The target is a DUF1801 domain-containing protein from Vibrio: MMIETDSQIENLLSDFKMTNLELFQVITELRKTVKESLPTIEEAVKYGGLVFLKEGELLGGIFLRKAFVTMEFSFGNELQDPNNLLEGTGKFRRNIKFRNLDDIDTKLAKYYIEQVYT

The starting design is an 87-residue minibinder: MVIETKINDDIIVIAEKDSESDSYEVIIFVKKSALSEKELIEKIEKIGKELGVDFAVYDPDKEYYEVVHVEIEDPDKVIELVKKYLA

Backbone model:
Amino acid sequence: MMIETDSQIENLLSDFKMTNLELFQVITELRKTVKESLPTIEEAVKYGGLVFLKEGELLGGIFLRKAFVTMEFSFGNELQDPNNLLEGTGKFRRNIKFRNLDDIDTKLAKYYIEQVYT
Amino acid sequence: MVIETKINDDIIVIAEKDSESDSYEVIIFVKKSALSEKELIEKIEKIGKELGVDFAVYDPDKEYYEVVHVEIEDPDKVIELVKKYLA
Repeated sequence: MMIETDSQIENLLSDFKMTNLELFQVITELRKTVKESLPTIEEAVKYGGLVFLKEGELLGGIFLRKAFVTMEFSFGNELQDPNNLLEGTGKFRRNIKFRNLDDIDTKLAKYYIEQVYT
Repeated sequence: MVIETKINDDIIVIAEKDSESDSYEVIIFVKKSALSEKELIEKIEKIGKELGVDFAVYDPDKEYYEVVHVEIEDPDKVIELVKKYLA
């Protein structure tokens, strides 16, 4: 239910903020970038993180870790990666680790996020 | 550095050490023919609970699930638990 999903997201974000305020700020900036770049994307709480869906398909997510925030791309193998910033040894999934706010710009978060629908 | 461990014909665990920390990216590849997504999620949740982590389950193609966590301290413990619960 949409109201229950919004409440689950609020609870998740509150837990992230309590756990690590600095990395929480990274999460909120990444989330803002996702919603601005992919305005029809659906959000949900899954696997302890904020996941992004289109027509029921999991396209990625933002997850709090101890040392970083990881942004994951379900079909990361299809993204253009000219600077070799994508990580991951899976066939499809890739991720980028963000350790502070500066990483959002220096690791080109928007560049990768914008490609998710394409 | 990437370490690949074949658990059986259906299950492979890959661990790659992070260059900036003492943690590992761990991917568990599980053939879809071996178990349903529901069975996989139930077993992965047990493994995650013992490790104190939440694995993400990706369903990227027709042959394998990719079960991932990018901040694992002890990949040998993951292998032990995969053998216990999935194998």

The site spreads over several strands and loops of the target. It offers aromatic surfaces such as Tyr47, Phe68 and Phe92, a glycine-rich loop around Thr89, and many basic side chains, including Arg65, Lys66, Arg93, Lys97 and Arg99. The binder meets it with largely acidic strands and loops.

All structures and binding outcomes here are computed, not measured. Each variant is compared with the parent, the best design up to that point.

## Variant 1: E20K/H69E

In a word, the prediction for E20K/H69E is worse, and by a wide margin. In the parent, the binder's loop residue Glu20 forms a salt bridge with target Arg99, and its strand residue His69 hydrogen-bonds to target Arg65. The variant has no reliable modelled placement. Lysine may be repelled by Arg99, though the loss of the histidine could also matter.

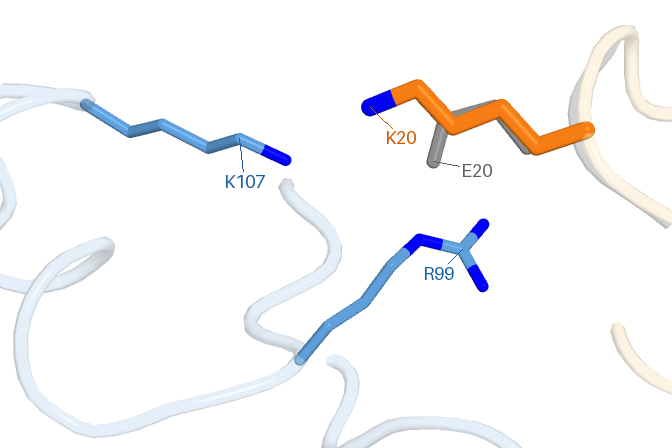
E20K is laid onto the parent's pose near target Arg99 and Lys107, with the old side chain gray, the new one orange and target residues blue. In every panel, a dashed line is a polar contact in that particular model; the text counts only contacts that most of the models share.

## Variant 2: E16D/V70I

For E16D/V70I, predicted affinity declines. The binder's Asp16 rests against target Thr89 just as glutamate did. Its Ile70 keeps valine's contacts with target Phe68 and Thr70 and also reaches Lys97. These contacts do not explain the decline, and neither of the two strand changes can be singled out.

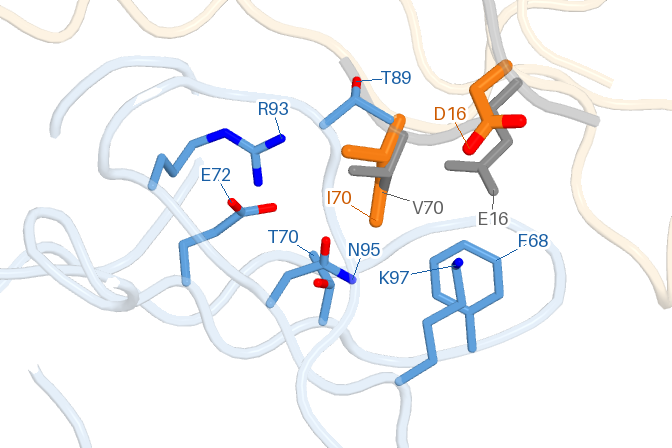
V70I and E16D are shown with target residues including Phe68, Thr70, Thr89 and Lys97.

## Variant 3: Y58E/E71F

Y58E/E71F is predicted to be a much worse binder than the parent, and its position on the target is uncertain. The binder's Tyr58 normally lies against target Leu58, Ser74 and Arg93 and hydrogen-bonds to Glu72, so a glutamate here would put acid beside acid. The binder's Glu71 hydrogen-bonds to the backbone of target Lys66 and Ala67, which a phenylalanine side chain cannot do. Either change could be costly.

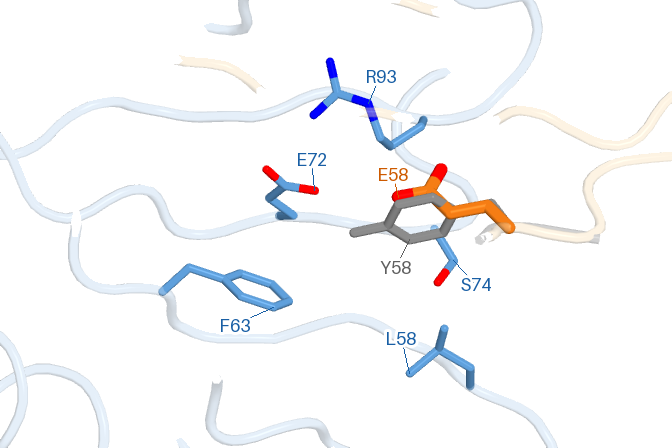
Y58E is laid onto the parent's pose beside target Leu58, Glu72, Ser74 and Arg93.

## Variant 4: E25Y/D61W

The modelled grip of E25Y/D61W is far looser than the parent's, with no dependable arrangement of the complex. The binder's Glu25, on a strand, had hydrogen-bonded to target Thr89 and paired with Arg93, while its loop residue Asp61 touched target Phe92. Swapping both acids for bulky rings plausibly crowds the interface and weakens attraction to this basic surface.

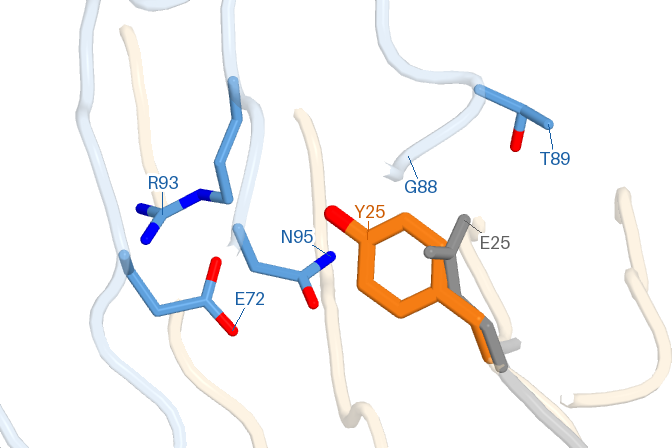
E25Y is shown with target Gly88, Thr89, Arg93 and Asn95.

## Variant 5: P60W/D61L

Computationally, P60W/D61L looks like a major downgrade. The binder's Pro60 and Asp61 both sit against target Phe92, where larger hydrophobic groups might seem welcome. Yet no convincing complex emerges. The loop may lack room for them, or may depend on the aspartate.

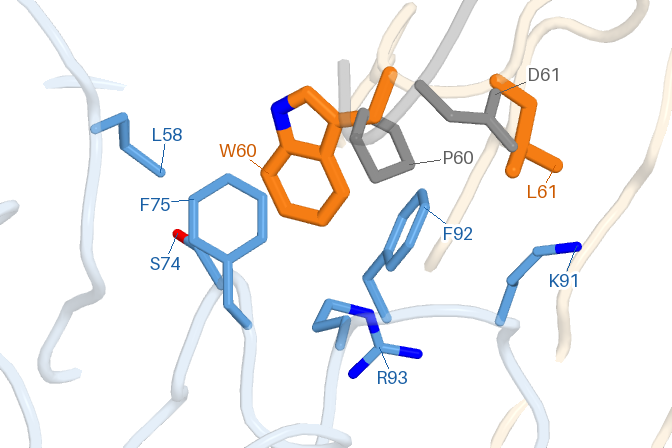
P60W and D61L are shown near target Phe75, Lys91 and Phe92.

## Variant 6: F55L/E71N

In this binder, F55L/E71N sharply reduces predicted binding and leaves the docking unresolved. The binder's loop residue Phe55 only grazes target Tyr47, whereas its Glu71 nestles against target Arg65, Lys66 and Phe68. Asparagine can hydrogen-bond but has no charge, which may matter beside this basic loop. An effect of Leu55 on the binder's own fold cannot be excluded.

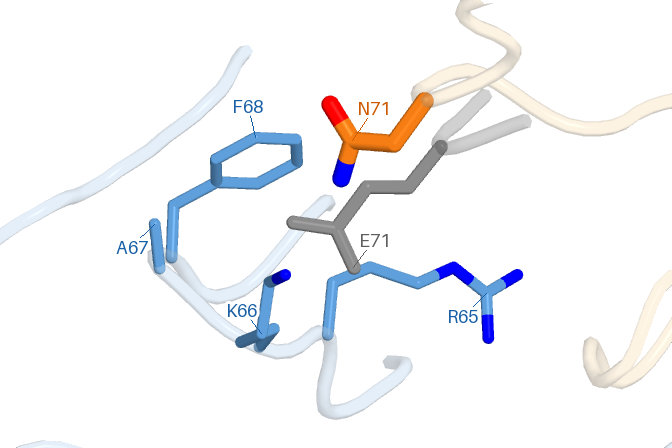
E71N is shown with target Arg65, Lys66, Ala67 and Phe68.

## Variant 7: E25L/F55Y

The computed verdict on E25L/F55Y is much worse, with no trustworthy binding geometry. Leucine at binder position 25 can reproduce neither glutamate's hydrogen bonds to target Thr89 nor its salt bridge to Arg93. Tyrosine at binder position 55 adds only a hydroxyl at the fringe, near target Tyr47. The lost acid is the likelier cause, though it is not tested alone.

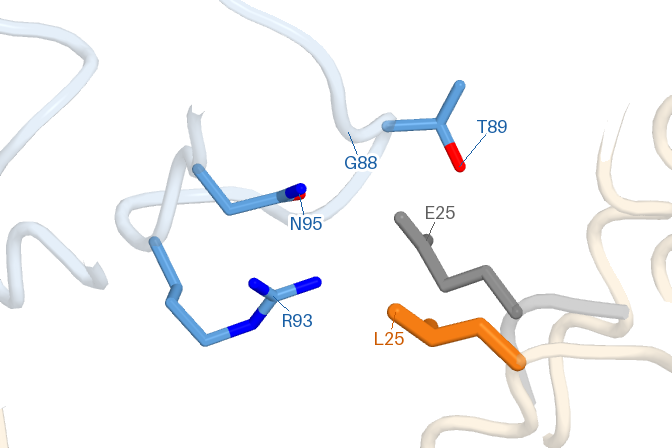
E25L is shown with target Gly88, Thr89, Arg93 and Asn95.

## Variant 8: D61A/E66I

For D61A/E66I, expected affinity falls steeply, and the binder finds no well-defined seat. Its strand residue Glu66 had lain on target Gly90 and hydrogen-bonded to the backbone of Lys91 and Phe92, bonds that an isoleucine side chain cannot supply. Alanine also removes the acid at binder position 61, beside target Phe92. Large and small replacements there have now accompanied losses, so bulk alone seems an incomplete explanation.

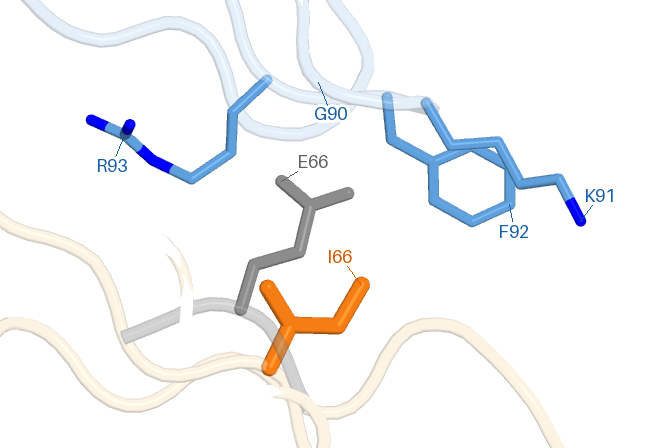
E66I is shown with target Gly90, Lys91, Phe92 and Arg93.

## Variant 9: I27T/A56I

I27T/A56I is predicted to bind far better than the parent. Both positions lie on binder strands. Where Ile27 simply touched target Thr89, threonine makes a hydrogen bond to it. Where Ala56 reached only target Tyr47, isoleucine extends to Phe63 and Glu72 as well. The binder's Asp54 also settles against target Gly48.

A polar group now meets a polar partner, and a larger hydrophobic group appears to fill space beside aromatic rings. The credit cannot be divided between them. Both changes carry forward into the new parent.

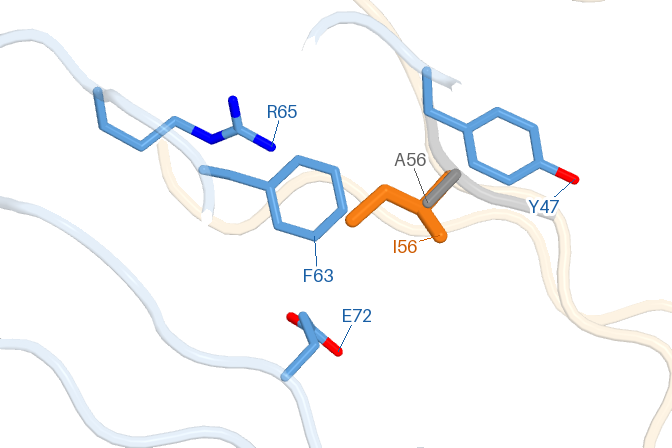
A56I is shown with target Tyr47, Phe63, Arg65 and Glu72.

## Variant 10: E25D/P60N

The predicted grip of E25D/P60N is tighter than before. The binder's shorter Asp25 gives up glutamate's contacts with target Gly88, Thr89, Arg93 and Asn95. It pairs instead with Lys97, despite lying close to the target's acidic Glu87. The binder's Asn60 keeps proline's contact with target Phe92, adds Phe75, and hydrogen-bonds to the backbone of Ser74.

Elsewhere, binder Val70 gains a backbone hydrogen bond to target Arg65, while the contact of binder Asp54 with Gly48 disappears. Keeping the charge at 25 while adding a polar contact at 60 may explain the net gain. This variant becomes the parent.

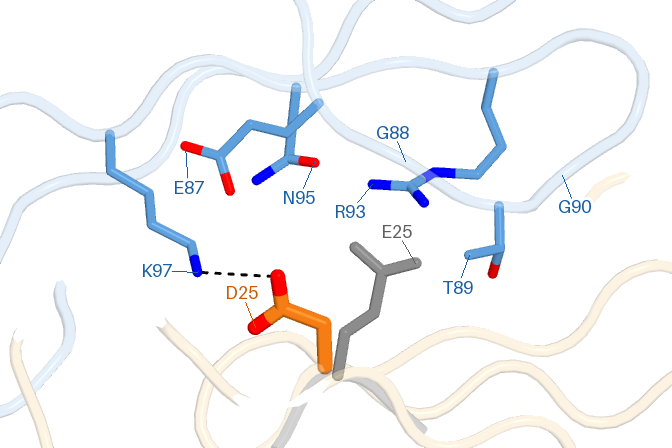
E25D is shown with target residues including Glu87, Thr89, Arg93 and Lys97.

## Variant 11: Y58S/E71V

In the model, Y58S/E71V is a large step down. Serine at binder position 58 makes no lasting contact, abandoning tyrosine's packing and its hydrogen bond to target Glu72. The binder's Val71 touches only target Arg65 and loses the bonds to the backbone of Lys66 and Ala67. Two well-connected side chains go at once, and new contacts elsewhere apparently cannot compensate.

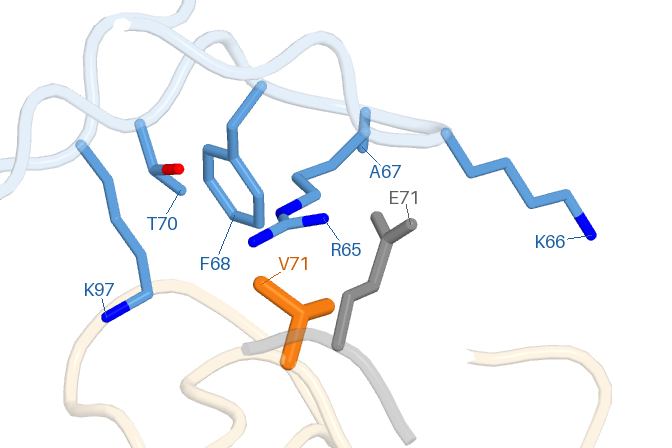
E71V is shown with target residues including Arg65, Lys66, Ala67 and Phe68.

## Variant 12: I14V/E71R

I14V/E71R greatly reduces modelled binding. The binder's Val14, on a strand, touches target Thr89 as isoleucine did. Its Arg71 still lies against target Lys66 and Phe68, but the contact with Arg65 and the hydrogen bonds to the target backbone are gone. Putting positive charge into a basic loop is the more plausible cause.

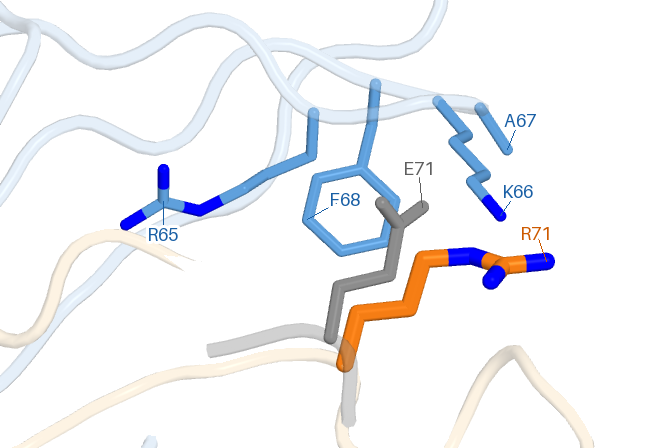
E71R is shown with target Arg65, Lys66, Ala67 and Phe68.

## Variant 13: I14V/H69L

Summed up in a word, the forecast for I14V/H69L is worse. The binder's Val14 again stays on target Thr89. Its Leu69 loses histidine's hydrogen bond and packing with target Arg65, and neighbouring Val70 loses its backbone bond to that arginine. This suggests that histidine helps hold the strand in place, though a cost from Val14 remains possible.

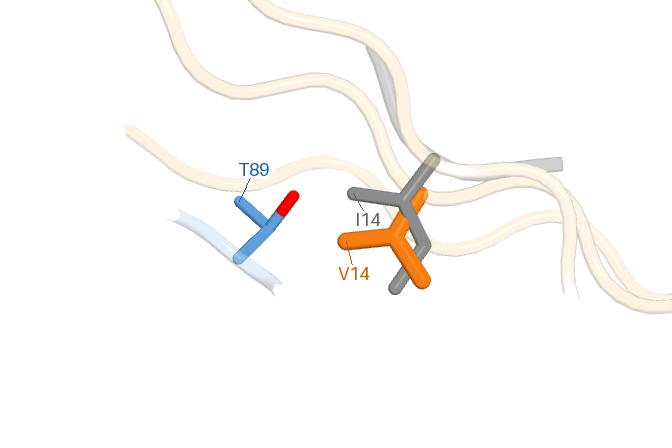
I14V is shown beside target Thr89.

## Variant 14: D25H/E73Q

For D25H/E73Q, computed affinity drops. The binder's His25 hydrogen-bonds to target Arg93 but forfeits the salt bridge to Lys97. In a binder loop, Gln73 loses glutamate's salt bridge to target Lys66. Binder Ile14 and Glu16 also slip off target Thr89. The result fits a preference for an acid at 25, although two charges are removed together.

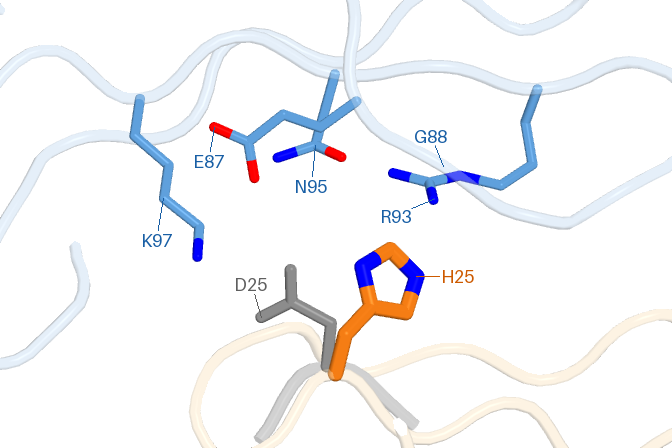
D25H is shown with target Glu87, Arg93, Asn95 and Lys97.

## Variant 15: V70L/E73W

V70L/E73W is predicted to bind about as well as the parent, which is retained. The binder's Leu70 preserves the backbone bond to target Arg65 and the packing on Phe68 and Thr70, and adds Asn95. Its Trp73 has no persistent partner. The salt bridge to target Lys66 may therefore be dispensable, unless leucine offsets its loss.

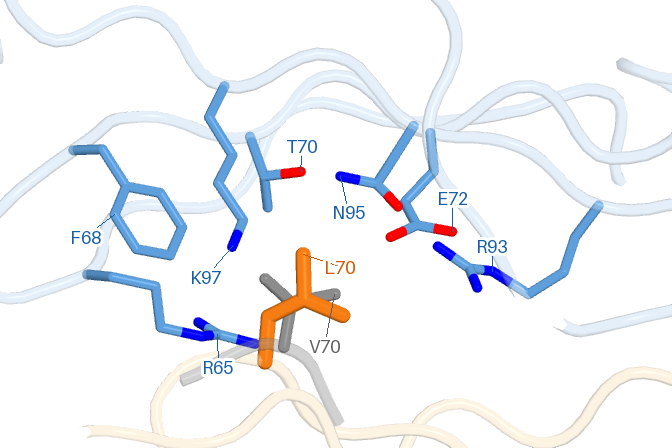
V70L is shown with target residues including Arg65, Phe68, Thr70 and Asn95.

## Variant 16: I56F/E73Q

The expected grip of I56F/E73Q is looser than the parent's. The binder's Phe56 keeps isoleucine's contacts with target Tyr47, Phe63 and Glu72 and reaches Leu58, but binder Tyr58 loses its own contact with that leucine. Binder Gln73 again lacks the bridge to target Lys66. Since variant 15 tolerates that loss, the ring at 56 may be crowding its neighbour.

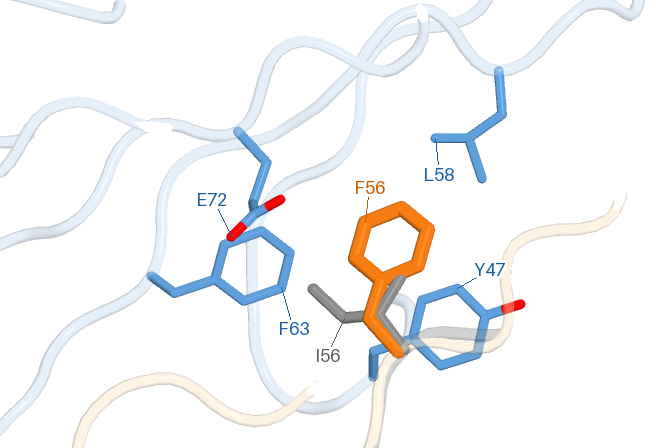
I56F is shown with target Tyr47, Leu58, Phe63 and Glu72.

## Variant 17: V57I/E71D

By computation, V57I/E71D looks like a wash, so the parent stays. The binder's Ile57 keeps its strand's backbone hydrogen bond to target Tyr47 and adds packing there. Its Asp71 loses the bond to target Ala67 but still touches Arg65 and Phe68 and bonds to the backbone of Lys66. Unlike the earlier replacements at 71, aspartate keeps the negative charge, which probably explains the tolerance.

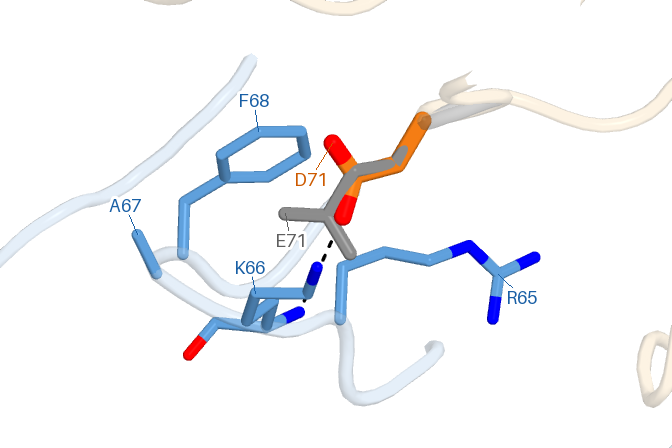
E71D is shown with target Arg65, Lys66, Ala67 and Phe68.

## Variant 18: D54L/E73G

D54L/E73G leaves predicted binding essentially unaltered and is not carried forward. The binder's loop residue Leu54 leans on target Tyr47 as aspartate did, while its Gly73 gives up the salt bridge to target Lys66. Neither of these two acids appears essential, even against so basic a site.

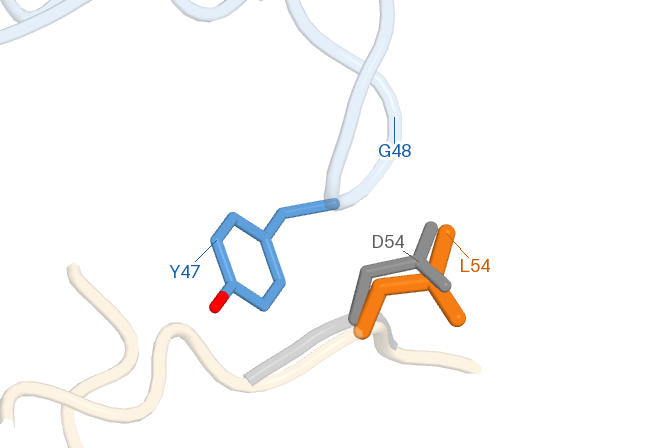
D54L is shown with target Tyr47 and Gly48.

## Variant 19: D18N/E71R

The prediction for D18N/E71R is much worse, and the binder cannot be placed with any certainty. Its loop residue Asp18 had formed salt bridges with target Lys97 and Arg99, which neutral asparagine cannot do. Its Arg71 again replaces the acid facing target Arg65 and Lys66. That change also accompanies a large loss in variant 12, so the cost of Asn18 is unclear.

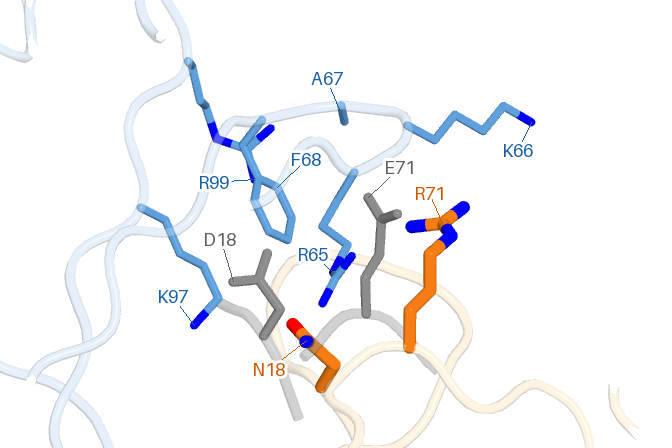
E71R and D18N are shown with target residues including Arg65, Lys66, Lys97 and Arg99.

## What this target wants

The best design is variant 10, which carries E25D/I27T/A56I/P60N and is predicted to bind far better than the start, with a confidently modelled interface: MVIETKINDDIIVIAEKDSESDSYDVTIFVKKSALSEKELIEKIEKIGKELGVDFIVYDNDKEYYEVVHVEIEDPDKVIELVKKYLA

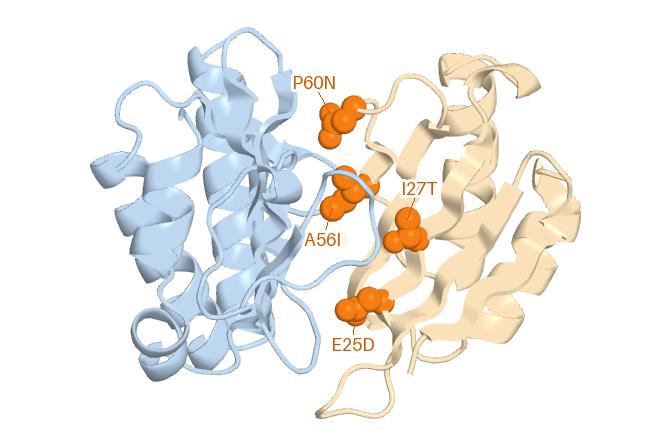
The final complex has the target in pale blue, the binder in pale orange and side chains that differ from the start as orange spheres.

The predictions favor acids at particular binder positions: Glu or Asp at 71 against the target's Arg65–Phe68 loop, and Asp25 near target Lys97. They also support keeping binder Asp18 and Glu20 by target Arg99, and Asp61 and Glu66 by target Lys91, which Asp61 pairs with in the final model. Every variant has two changes, so these single-position lessons remain inferences.

For packing, the models favor binder Ile56 against target Tyr47 and Phe63, Tyr58 across target Leu58 and Arg93, and Val or Leu at 70 against target Phe68. For polar contacts, they favor binder Asn60 by the target's Ser74 backbone and His69 on target Arg65. Binder Thr27 belongs to a beneficial pair, although its bond to target Thr89 is not evident in the final model. Binder positions 54 and 73 appear more forgiving.

The predictions argue against positive charge at binder positions 20 and 71, and against trading the acids at 25, 61, 66 or 71 for uncharged side chains. Losing the ring at 58 or enlarging 56 to phenylalanine also looks unfavorable.